# Fitting a nanobody to a mixed surface on ferritin

How can a binder cover oily side chains without stranding the charged groups beside them? That is the problem at this site on a ferritin from unclassified Candidatus Margulisiibacteriota. Its helices and loops mix leucine, isoleucine and methionine, which favor burial, with acidic, basic and amide groups, which need water or a polar partner.

Target sequence: MDNSTLISILNSLIQLDFDADEGYHQAMKQTKDKVIHGQLGTFCADHERHIANLTVLVRSYGGIPVEPVQDINGIFIEGYTRLRRSTGTEGLLQAVESNEKITNREYKAAADMDLPLNVKSVIEINFADEKRHLGYLNSALAKRIWEQGRRAA

Starting nanobody (VHH): QVQLVESGGGLVQAGGSLRLSCAASGFTISRLTVGWYRQAPGKEREFVAAINVRFGLTYYADSVKGRFTISRDNAKNTVYLQMNSLKPEDTAVYYCAVSRLFLRLNEDDAEYWGQGTQVTVSS

Here is the predicted structure of the unmutated complex.
Amino acid sequence: MDNSTLISILNSLIQLDFDADEGYHQAMKQTKDKVIHGQLGTFCADHERHIANLTVLVRSYGGIPVEPVQDINGIFIEGYTRLRRSTGTEGLLQAVESNEKITNREYKAAADMDLPLNVKSVIEINFADEKRHLGYLNSALAKRIWEQGRRAA
Amino acid sequence: QVQLVESGGGLVQAGGSLRLSCAASGFTISRLTVGWYRQAPGKEREFVAAINVRFGLTYYADSVKGRFTISRDNAKNTVYLQMNSLKPEDTAVYYCAVSRLFLRLNEDDAEYWGQGTQVTVSS
Repeated sequence: MDNSTLISILNSLIQLDFDADEGYHQAMKQTKDKVIHGQLGTFCADHERHIANLTVLVRSYGGIPVEPVQDINGIFIEGYTRLRRSTGTEGLLQAVESNEKITNREYKAAADMDLPLNVKSVIEINFADEKRHLGYLNSALAKRIWEQGRRAA
Repeated sequence: QVQLVESGGGLVQAGGSLRLSCAASGFTISRLTVGWYRQAPGKEREFVAAINVRFGLTYYADSVKGRFTISRDNAKNTVYLQMNSLKPEDTAVYYCAVSRLFLRLNEDDAEYWGQGTQVTVSS
């Protein structure tokens, strides 16, 4: 794989992590459940760390890191539309889960490429975080954690 | 209204060339991946080429590599498929599609499809 292709892949992941981070920030603004809010905040921190470690890699290969665009609407039209229409915790979690399915698919595609070992190591670490994010969202939705302690009897 | 409109198809002799266009309206393709697929009668639809429009990352099926070139014109919100050295085996309906994914596309990842344009290559 030549460096130009590698830099393009890394910059694509930087933009992906930025878009995911913005999605979580928007969900946090609407979430009233304190536990869920805190968990989504840790996911934002993870995505910001991914951007930082990918930026270092881009520069190490002589590339210019992409300046992420703050127009989340253009890429995640369906998921972002769900965020705007959501009025409850379930809807917010479904929206970020939809985004995380995309994020996981893209990281898996990158991890499956024939990459230099140092790049693959960073991508695998970031991918592990994204798998954990999706796992949390799946479990939270299946267990309806926002209804615990408030169940109508 | 969201639309993808393919154009540029037609009848051409083997060895000839055609340029297909995929024009988007109602949304901007500058951050999307645009792909071309084709389907011949009685066959499954197959991947032809794709471009991540923002980063210029291109992908080609082995059967068209070296003969087809995918490109973009962001000012016209359009992606092109230049098809050279056409063979009868290239005869198909060609579809463009878009996805939010930045990397390699599977057909199942396409979120919106055009209506298709017929390409017929006579021997």

All structures and outcomes here are computed, so read every effect on binding as a prediction. Residues are numbered sequentially along each chain, without an antibody numbering scheme.

At the start, the binder's CDR1 reaches the target's Asp71, and CDR2 lies against the first helix. CDR3 spans that helix, the target's Ile75 and the helix carrying Arg105 and Glu106. Each trial changes the binder and is compared with the incumbent, the best design so far.

## Trial 1: p.Phe55Ser and p.Asp109Pro

What happens with serine at 55 in CDR2 and proline at 109 in CDR3? The variant comes out behind in the prediction, with no reliable pose. The incumbent's Phe55 rests on the target's Asn11, Ser12 and Val66, and its Asp109 forms a salt bridge with the target's Arg105. Losing either the ring or the charge could explain the result.

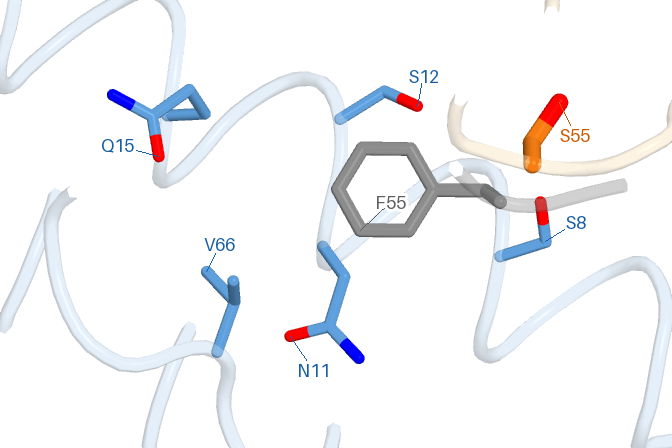
The p.Phe55Ser change near the target's Asn11, Ser12 and Val66, with the old side chain gray, the new one orange and target residues blue, as in all close-ups. These views use one predicted model apiece and draw its polar contacts as dashes; the discussion ignores those that don't recur across predictions.

## Trial 2: p.Arg54Tyr and p.Leu57Arg

How does CDR2 fare with tyrosine at 54 and arginine at 57? It ranks worse, and its placement is uncertain. The binder's Arg54 hydrogen-bonds to the target's Gln15, while Leu57 covers the target's Thr5, Ser8 and Ile9. A charge may suit that partly oily patch poorly, though the tyrosine could also be responsible.

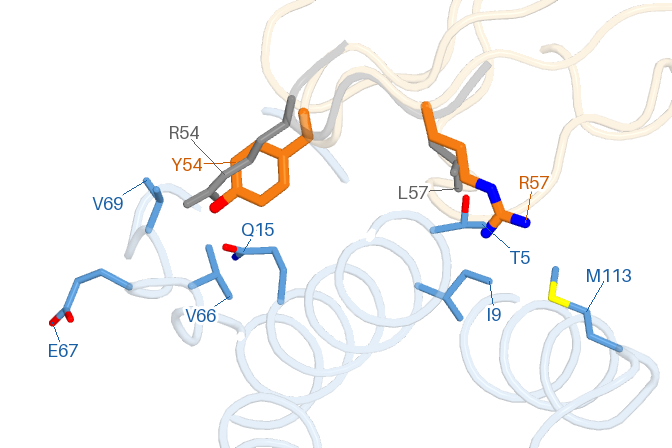
The p.Arg54Tyr and p.Leu57Arg variant laid onto the earlier pose, near the target's Thr5, Ile9 and Gln15.

## Trial 3: p.Leu57Phe and p.Arg104Ser

What do a ring at 57 and a small side chain at 104 bring? The pair comes out far ahead in the prediction and becomes the incumbent. Phe57 covers the target's Ser8, Ile9 and Ser12, trading away leucine's contact with Thr5. The binder's Arg104 has no stable partner, whereas Ser104 makes a backbone hydrogen bond to the target's Glu106.

Nearby, the binder's Arg100 leaves the target's Ile75 and bonds to the backbone of Asn73. The binder's Leu103 gains the target's Leu13, while Leu101 loses Glu106. CDR3 may settle better without the bulky Arg104, but this trial cannot divide the credit.

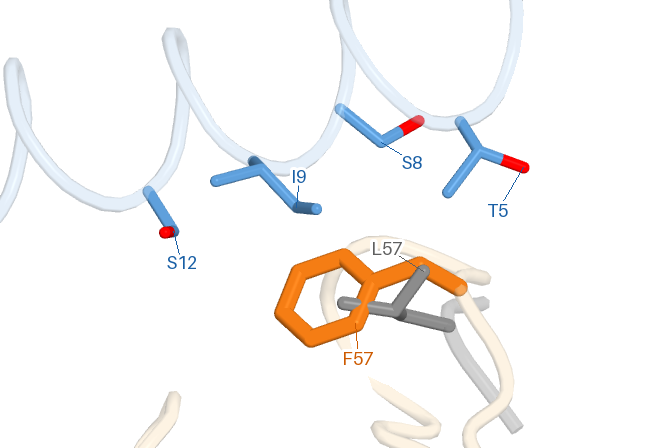
The p.Leu57Phe change beside the target's Thr5, Ser8, Ile9 and Ser12.

## Trial 4: p.Leu101His and p.Asp109Glu

What follows from histidine at 101 and a longer acid at 109? The design ranks far worse. The binder's Leu101 touches the target's Ile75; histidine instead meets Ile102, Arg105 and Glu106, hydrogen-bonding to the last. Glu109 keeps the salt bridge. However, the pose shifts, and the binder's Phe55 and Arg100 lose their hydrogen bonds to the target's Ser8 and Asn73. Those losses may outweigh the local gains.

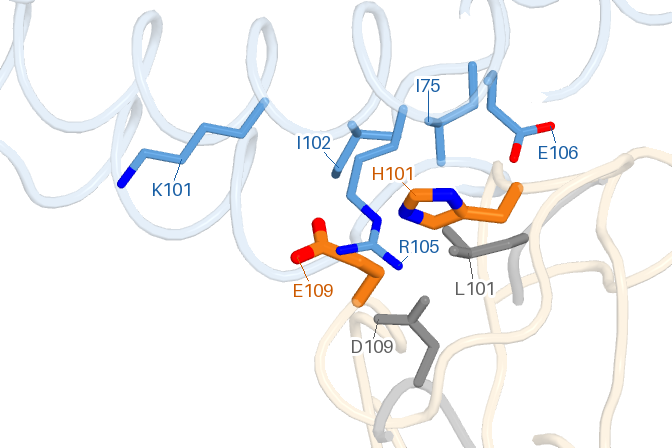
The p.Leu101His and p.Asp109Glu changes near the target's Ile75, Ile102, Arg105 and Glu106.

## Trial 5: p.Phe102Gly and p.Ser104Lys

How does CDR3 respond to glycine at 102 and lysine at 104? The pair is predicted to be very harmful, and no dependable pose emerges. The binder's Phe102 lies against the target's Ser12, Gln15, Leu16 and Ile75, packing that glycine cannot supply. Lysine also returns a long, positive side chain to 104, so both changes are suspects.

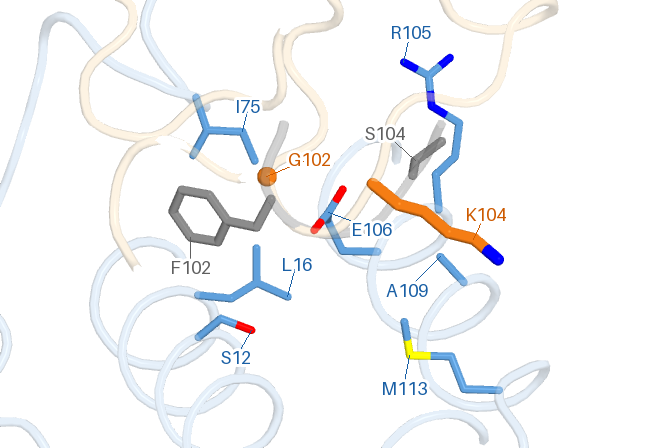
The p.Phe102Gly and p.Ser104Lys changes near the target's Leu16, Ile75 and Glu106.

## Trial 6: p.Leu101Phe and p.Asn106Ser

What about phenylalanine at 101 with serine at 106? Together they are predicted to be harmless but no real help, so the incumbent stays. Phe101 exchanges leucine's contact with the target's Ile75 for Ile102, Arg105 and Glu106. The binder's residue 106 only grazes the target's Arg105 in either form. Position 101 apparently has room for a nonpolar ring.

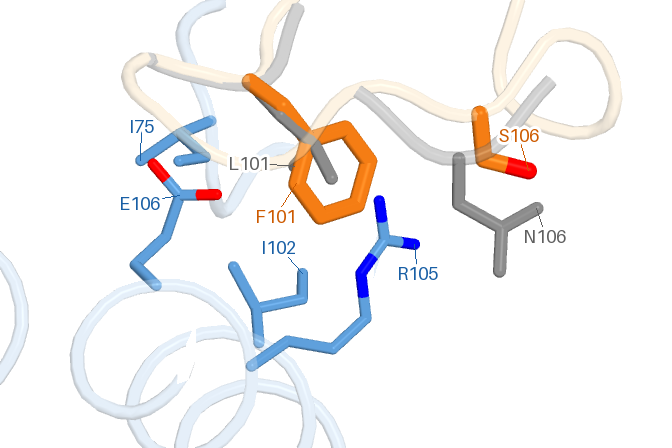
The p.Leu101Phe and p.Asn106Ser changes near the target's Ile75, Ile102, Arg105 and Glu106.

## Trial 7: p.Arg54Glu and p.Asp109Glu

What does glutamate do at both 54 and 109? This variant falls far behind in the prediction and cannot be placed reliably. The incumbent's Arg54 leans on the target's Gln15, and its Asp109 pairs with the target's Arg105. Glu109 can preserve that pairing, as trial 4 shows, which casts suspicion on the charge reversal at 54 without clearing the longer acid.

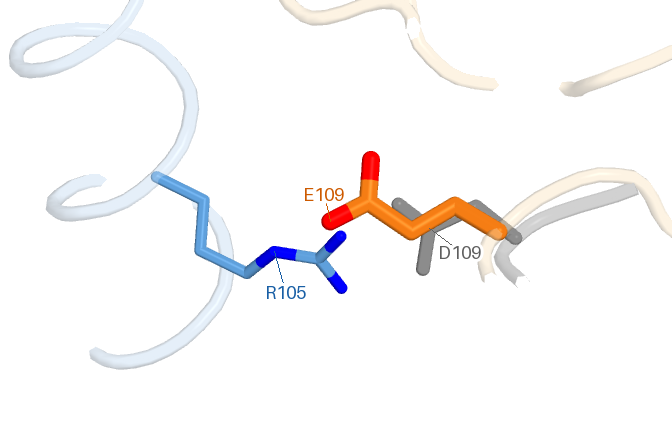
The p.Asp109Glu change beside the target's Arg105, with the variant laid onto the earlier pose.

## Trial 8: p.Phe55Val and p.Arg100Lys

Where do valine at 55 and lysine at 100 leave the design? It ranks much worse, with no trustworthy pose. The binder's Phe55 spreads over the target's Asn11, Ser12 and Gln15, while Arg100 bonds to the target's Asn73 backbone and touches Gly74 and Ile77. Valine stays oily and lysine stays positive, but neither has the broad, flat shape these contacts may need.

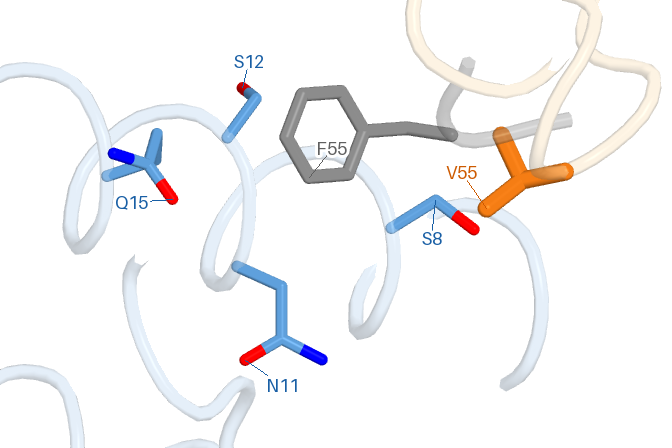
The p.Phe55Val change near the target's Ser8, Asn11, Ser12 and Gln15.

## Trial 9: p.Phe55His and p.Asn106Leu

How do a polar ring at 55 and leucine at 106 compare? They come out far behind in the prediction. His55 hydrogen-bonds to the target's Gln15 and touches Val66, but lacks phenylalanine's contacts with Ser8, Asn11 and Ser12. The binder's Leu106 reaches the target's Met113. As the pose shifts, the binder's Phe57 leaves the target's Ile9 and Arg100 loses Asn73 and Ile77, so the new contacts seem to cost established ones.

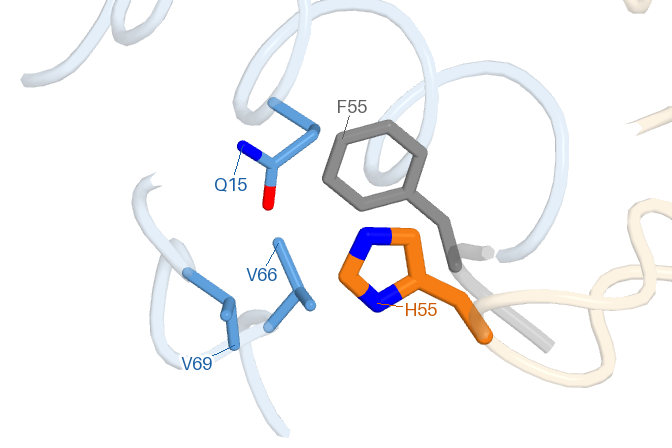
The p.Phe55His change near the target's Gln15, Val66 and Val69, with the old binder laid onto the new pose.

## Trial 10: p.Leu101Tyr and p.Leu103Phe

What comes of aromatic rings at 101 and 103? The variant ranks worse. Tyr101 keeps the target's Ile75 and adds Ile102, Arg105 and Glu106. Phe103 retains leucine's contacts with the target's Ile9, Leu13, Glu106, Ala110 and Met113, and adds Ala109. Yet the binder's Arg100 loses its bond to the target's Asn73, hinting that the extra bulk disturbs the loop.

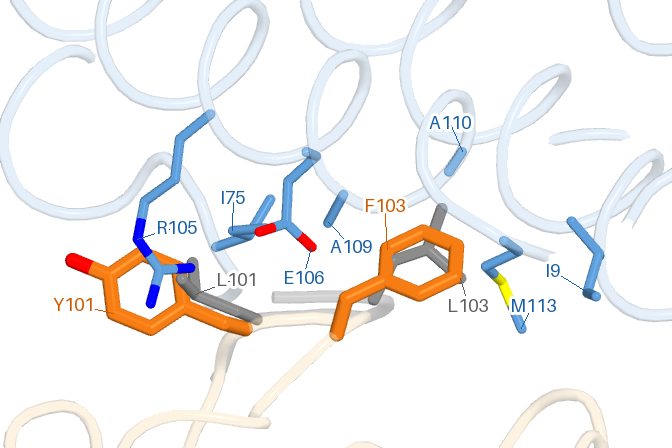
The p.Leu101Tyr and p.Leu103Phe changes near the target's Ile9, Ile75, Glu106 and Met113.

## Trial 11: p.Leu105Ile and p.Ala110Phe

What is the effect of isoleucine at 105 and phenylalanine at 110? The pair is predicted to be helpful and gives a new incumbent. Neither binder position has a lasting contact with the target, before or after, so contacts do not explain the gain. Support for the shape of CDR3 is one possibility.

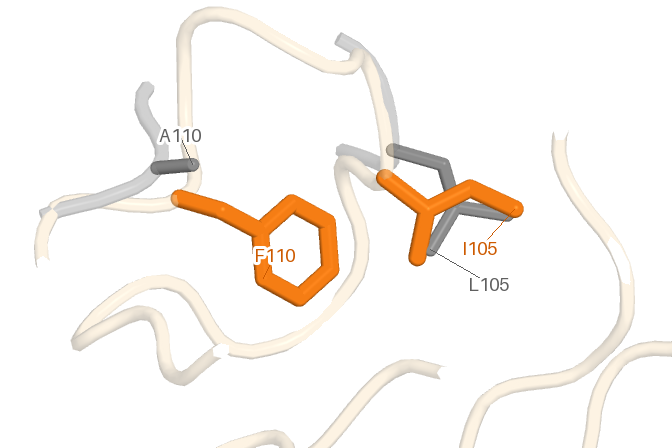
The p.Leu105Ile and p.Ala110Phe changes, with no target residue close enough to be drawn.

## Trial 12: p.Arg54Gly and p.Asp109Glu

What happens with glycine at 54 and glutamate at 109? The design ranks far worse and adopts a different pose. The incumbent's Arg54 hydrogen-bonds to the target's Gln15, whereas Gly54 merely brushes Ser8. Glu109 still pairs with the target's Arg105. Arg54 may help position CDR2, although the changes are not tested separately.

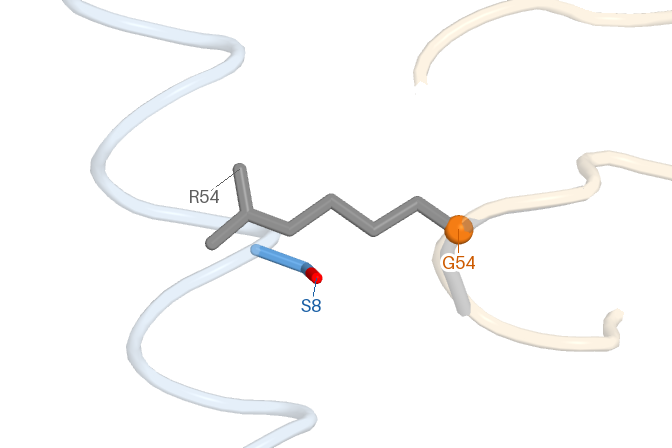
The p.Arg54Gly change near the target's Ser8, with the old binder laid onto the new pose.

## Trial 13: p.Leu101Val and p.Leu103Pro

How do valine at 101 and proline at 103 perform? They are predicted to be very harmful, leaving the pose unresolved. The binder's Leu101, now against the target's Glu106, is shortened. Leu103 has more to lose: its hydrophobic contacts and a backbone hydrogen bond to that same glutamate. Proline has no backbone NH to donate, which makes it a plausible cause.

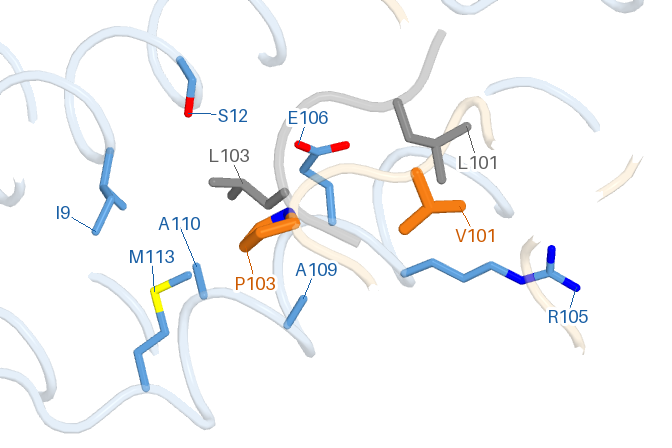
The p.Leu101Val and p.Leu103Pro changes near the target's Ile9, Glu106, Ala110 and Met113.

## Trial 14: p.Ser104Asp and p.Asp109Pro

What if 104 becomes aspartate and 109 proline? The result lands far behind in the prediction, without a convincing pose. The binder's Ser104 bonds through its backbone to the target's Glu106, which an aspartate could repel. Proline also removes the charge that pairs with the target's Arg105.

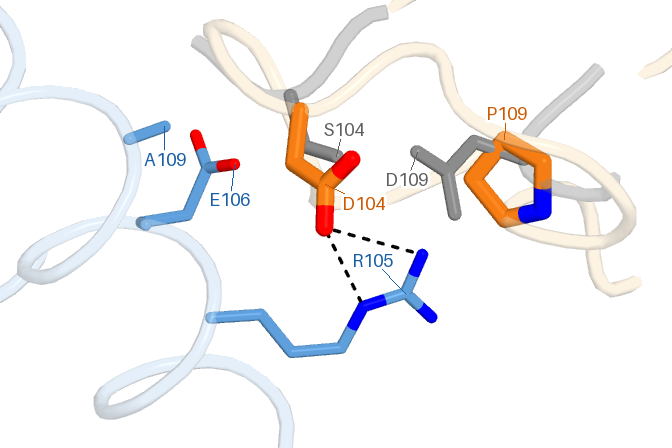
The p.Ser104Asp and p.Asp109Pro changes near the target's Arg105, Glu106 and Ala109.

## Trial 15: p.Arg31Gln and p.Leu103Phe

How does glutamine at 31 in CDR1 combine with phenylalanine at 103? The combination ranks worse. The binder's Arg31 forms a salt bridge with the target's Asp71, while neutral Gln31 finds no regular partner. Phe103 adds the target's Ser12 and Ala109 to leucine's contacts. The lost bridge may matter, but Phe103 also appears in the setback of trial 10.

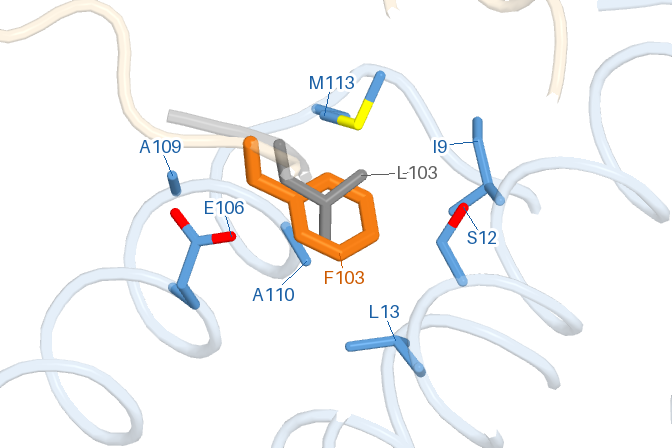
The p.Leu103Phe change among the target's Ile9, Leu13, Ala109, Ala110 and Met113.

## Trial 16: p.Leu101Ser and p.Ser104Ile

What results from serine at 101 and isoleucine at 104? The prediction puts this variant behind. Ser101 hydrogen-bonds to the target's Glu106 where leucine packs against it. Ile104 touches the target's Arg105 and Glu106 but loses the backbone bond. The binder's Leu103 and Tyr59 also lose contact with the target's Glu106 and Met113, respectively, suggesting a looser fit.

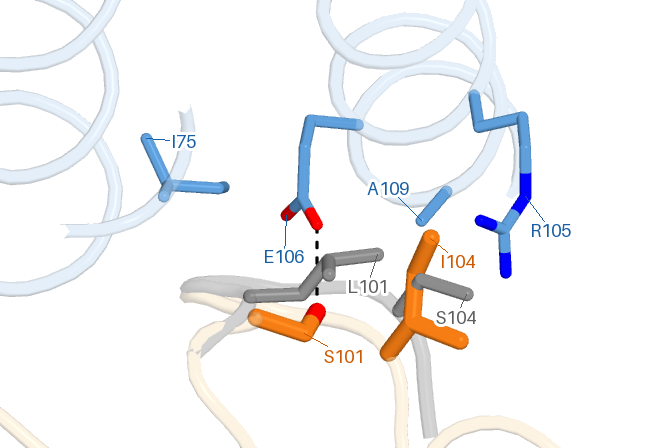
The p.Leu101Ser and p.Ser104Ile changes near the target's Ile75, Arg105 and Glu106.

## Trial 17: p.Phe57Leu and p.Phe102Tyr

What do leucine at 57 and tyrosine at 102 offer? The design ranks better and becomes the incumbent. Leu57 keeps the target's Ile9 but gives up Ser8 and Ser12. Tyr102 retains the target's Gln15, Leu16 and Ile75 and the backbone bond to Glu106, loses Ser12, and adds a hydrogen bond to Asp19. The binder's Leu103 trades the target's Ala110 for Ser12. A hydroxyl meeting an acid beside an oily patch is a likely benefit, though it is not tested alone.

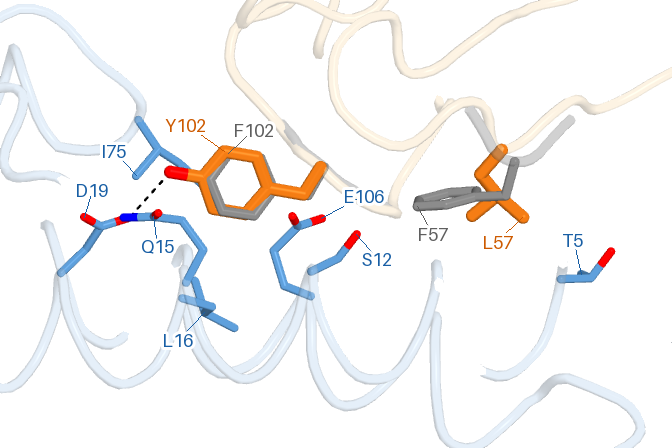
The p.Phe57Leu and p.Phe102Tyr changes near the target's Ser12, Leu16, Asp19 and Ile75.

## What this target wants

The design from trial 17 is the overall best, ranking far better than the start and with a confidently predicted interface. It carries p.Phe102Tyr, p.Arg104Ser, p.Leu105Ile and p.Ala110Phe, while position 57 is back to leucine.

Final sequence: QVQLVESGGGLVQAGGSLRLSCAASGFTISRLTVGWYRQAPGKEREFVAAINVRFGLTYYADSVKGRFTISRDNAKNTVYLQMNSLKPEDTAVYYCAVSRLYLSINEDDFEYWGQGTQVTVSS

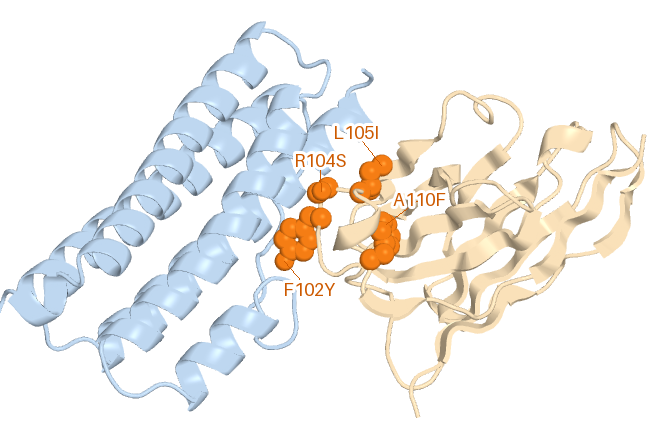
The whole final complex, with the target pale blue, the binder pale orange and side chains that differ from the start as orange spheres.

Every trial pairs two changes, so preferences at single positions are inferences. In CDR3, the predictions favor an aromatic residue at 102 over the target's Leu16 and Ile75, with tyrosine also reaching Asp19. They favor leucine at 103 against the target's Ile9, Leu13 and Met113, and small, neutral serine at 104. All three binder positions make backbone hydrogen bonds to the target's Glu106. Leucine or phenylalanine suits 101, and the pair Ile105 and Phe110 appears to help indirectly.

In CDR2, the predictions favor phenylalanine at 55 along the target's first helix and a hydrophobic residue at 57 over its Ile9. Around this core, they favor keeping the binder's polar anchors: Arg31 to the target's Asp71, Arg54 to Gln15, Arg100 to the Asn73 backbone and Asp109 to Arg105.

The predictions argue against replacing those anchors, shrinking 55 or 102, putting proline or phenylalanine at 103, or placing charge or bulk at 104. Above all, they disfavor new contacts that pull the loops away from their existing partners.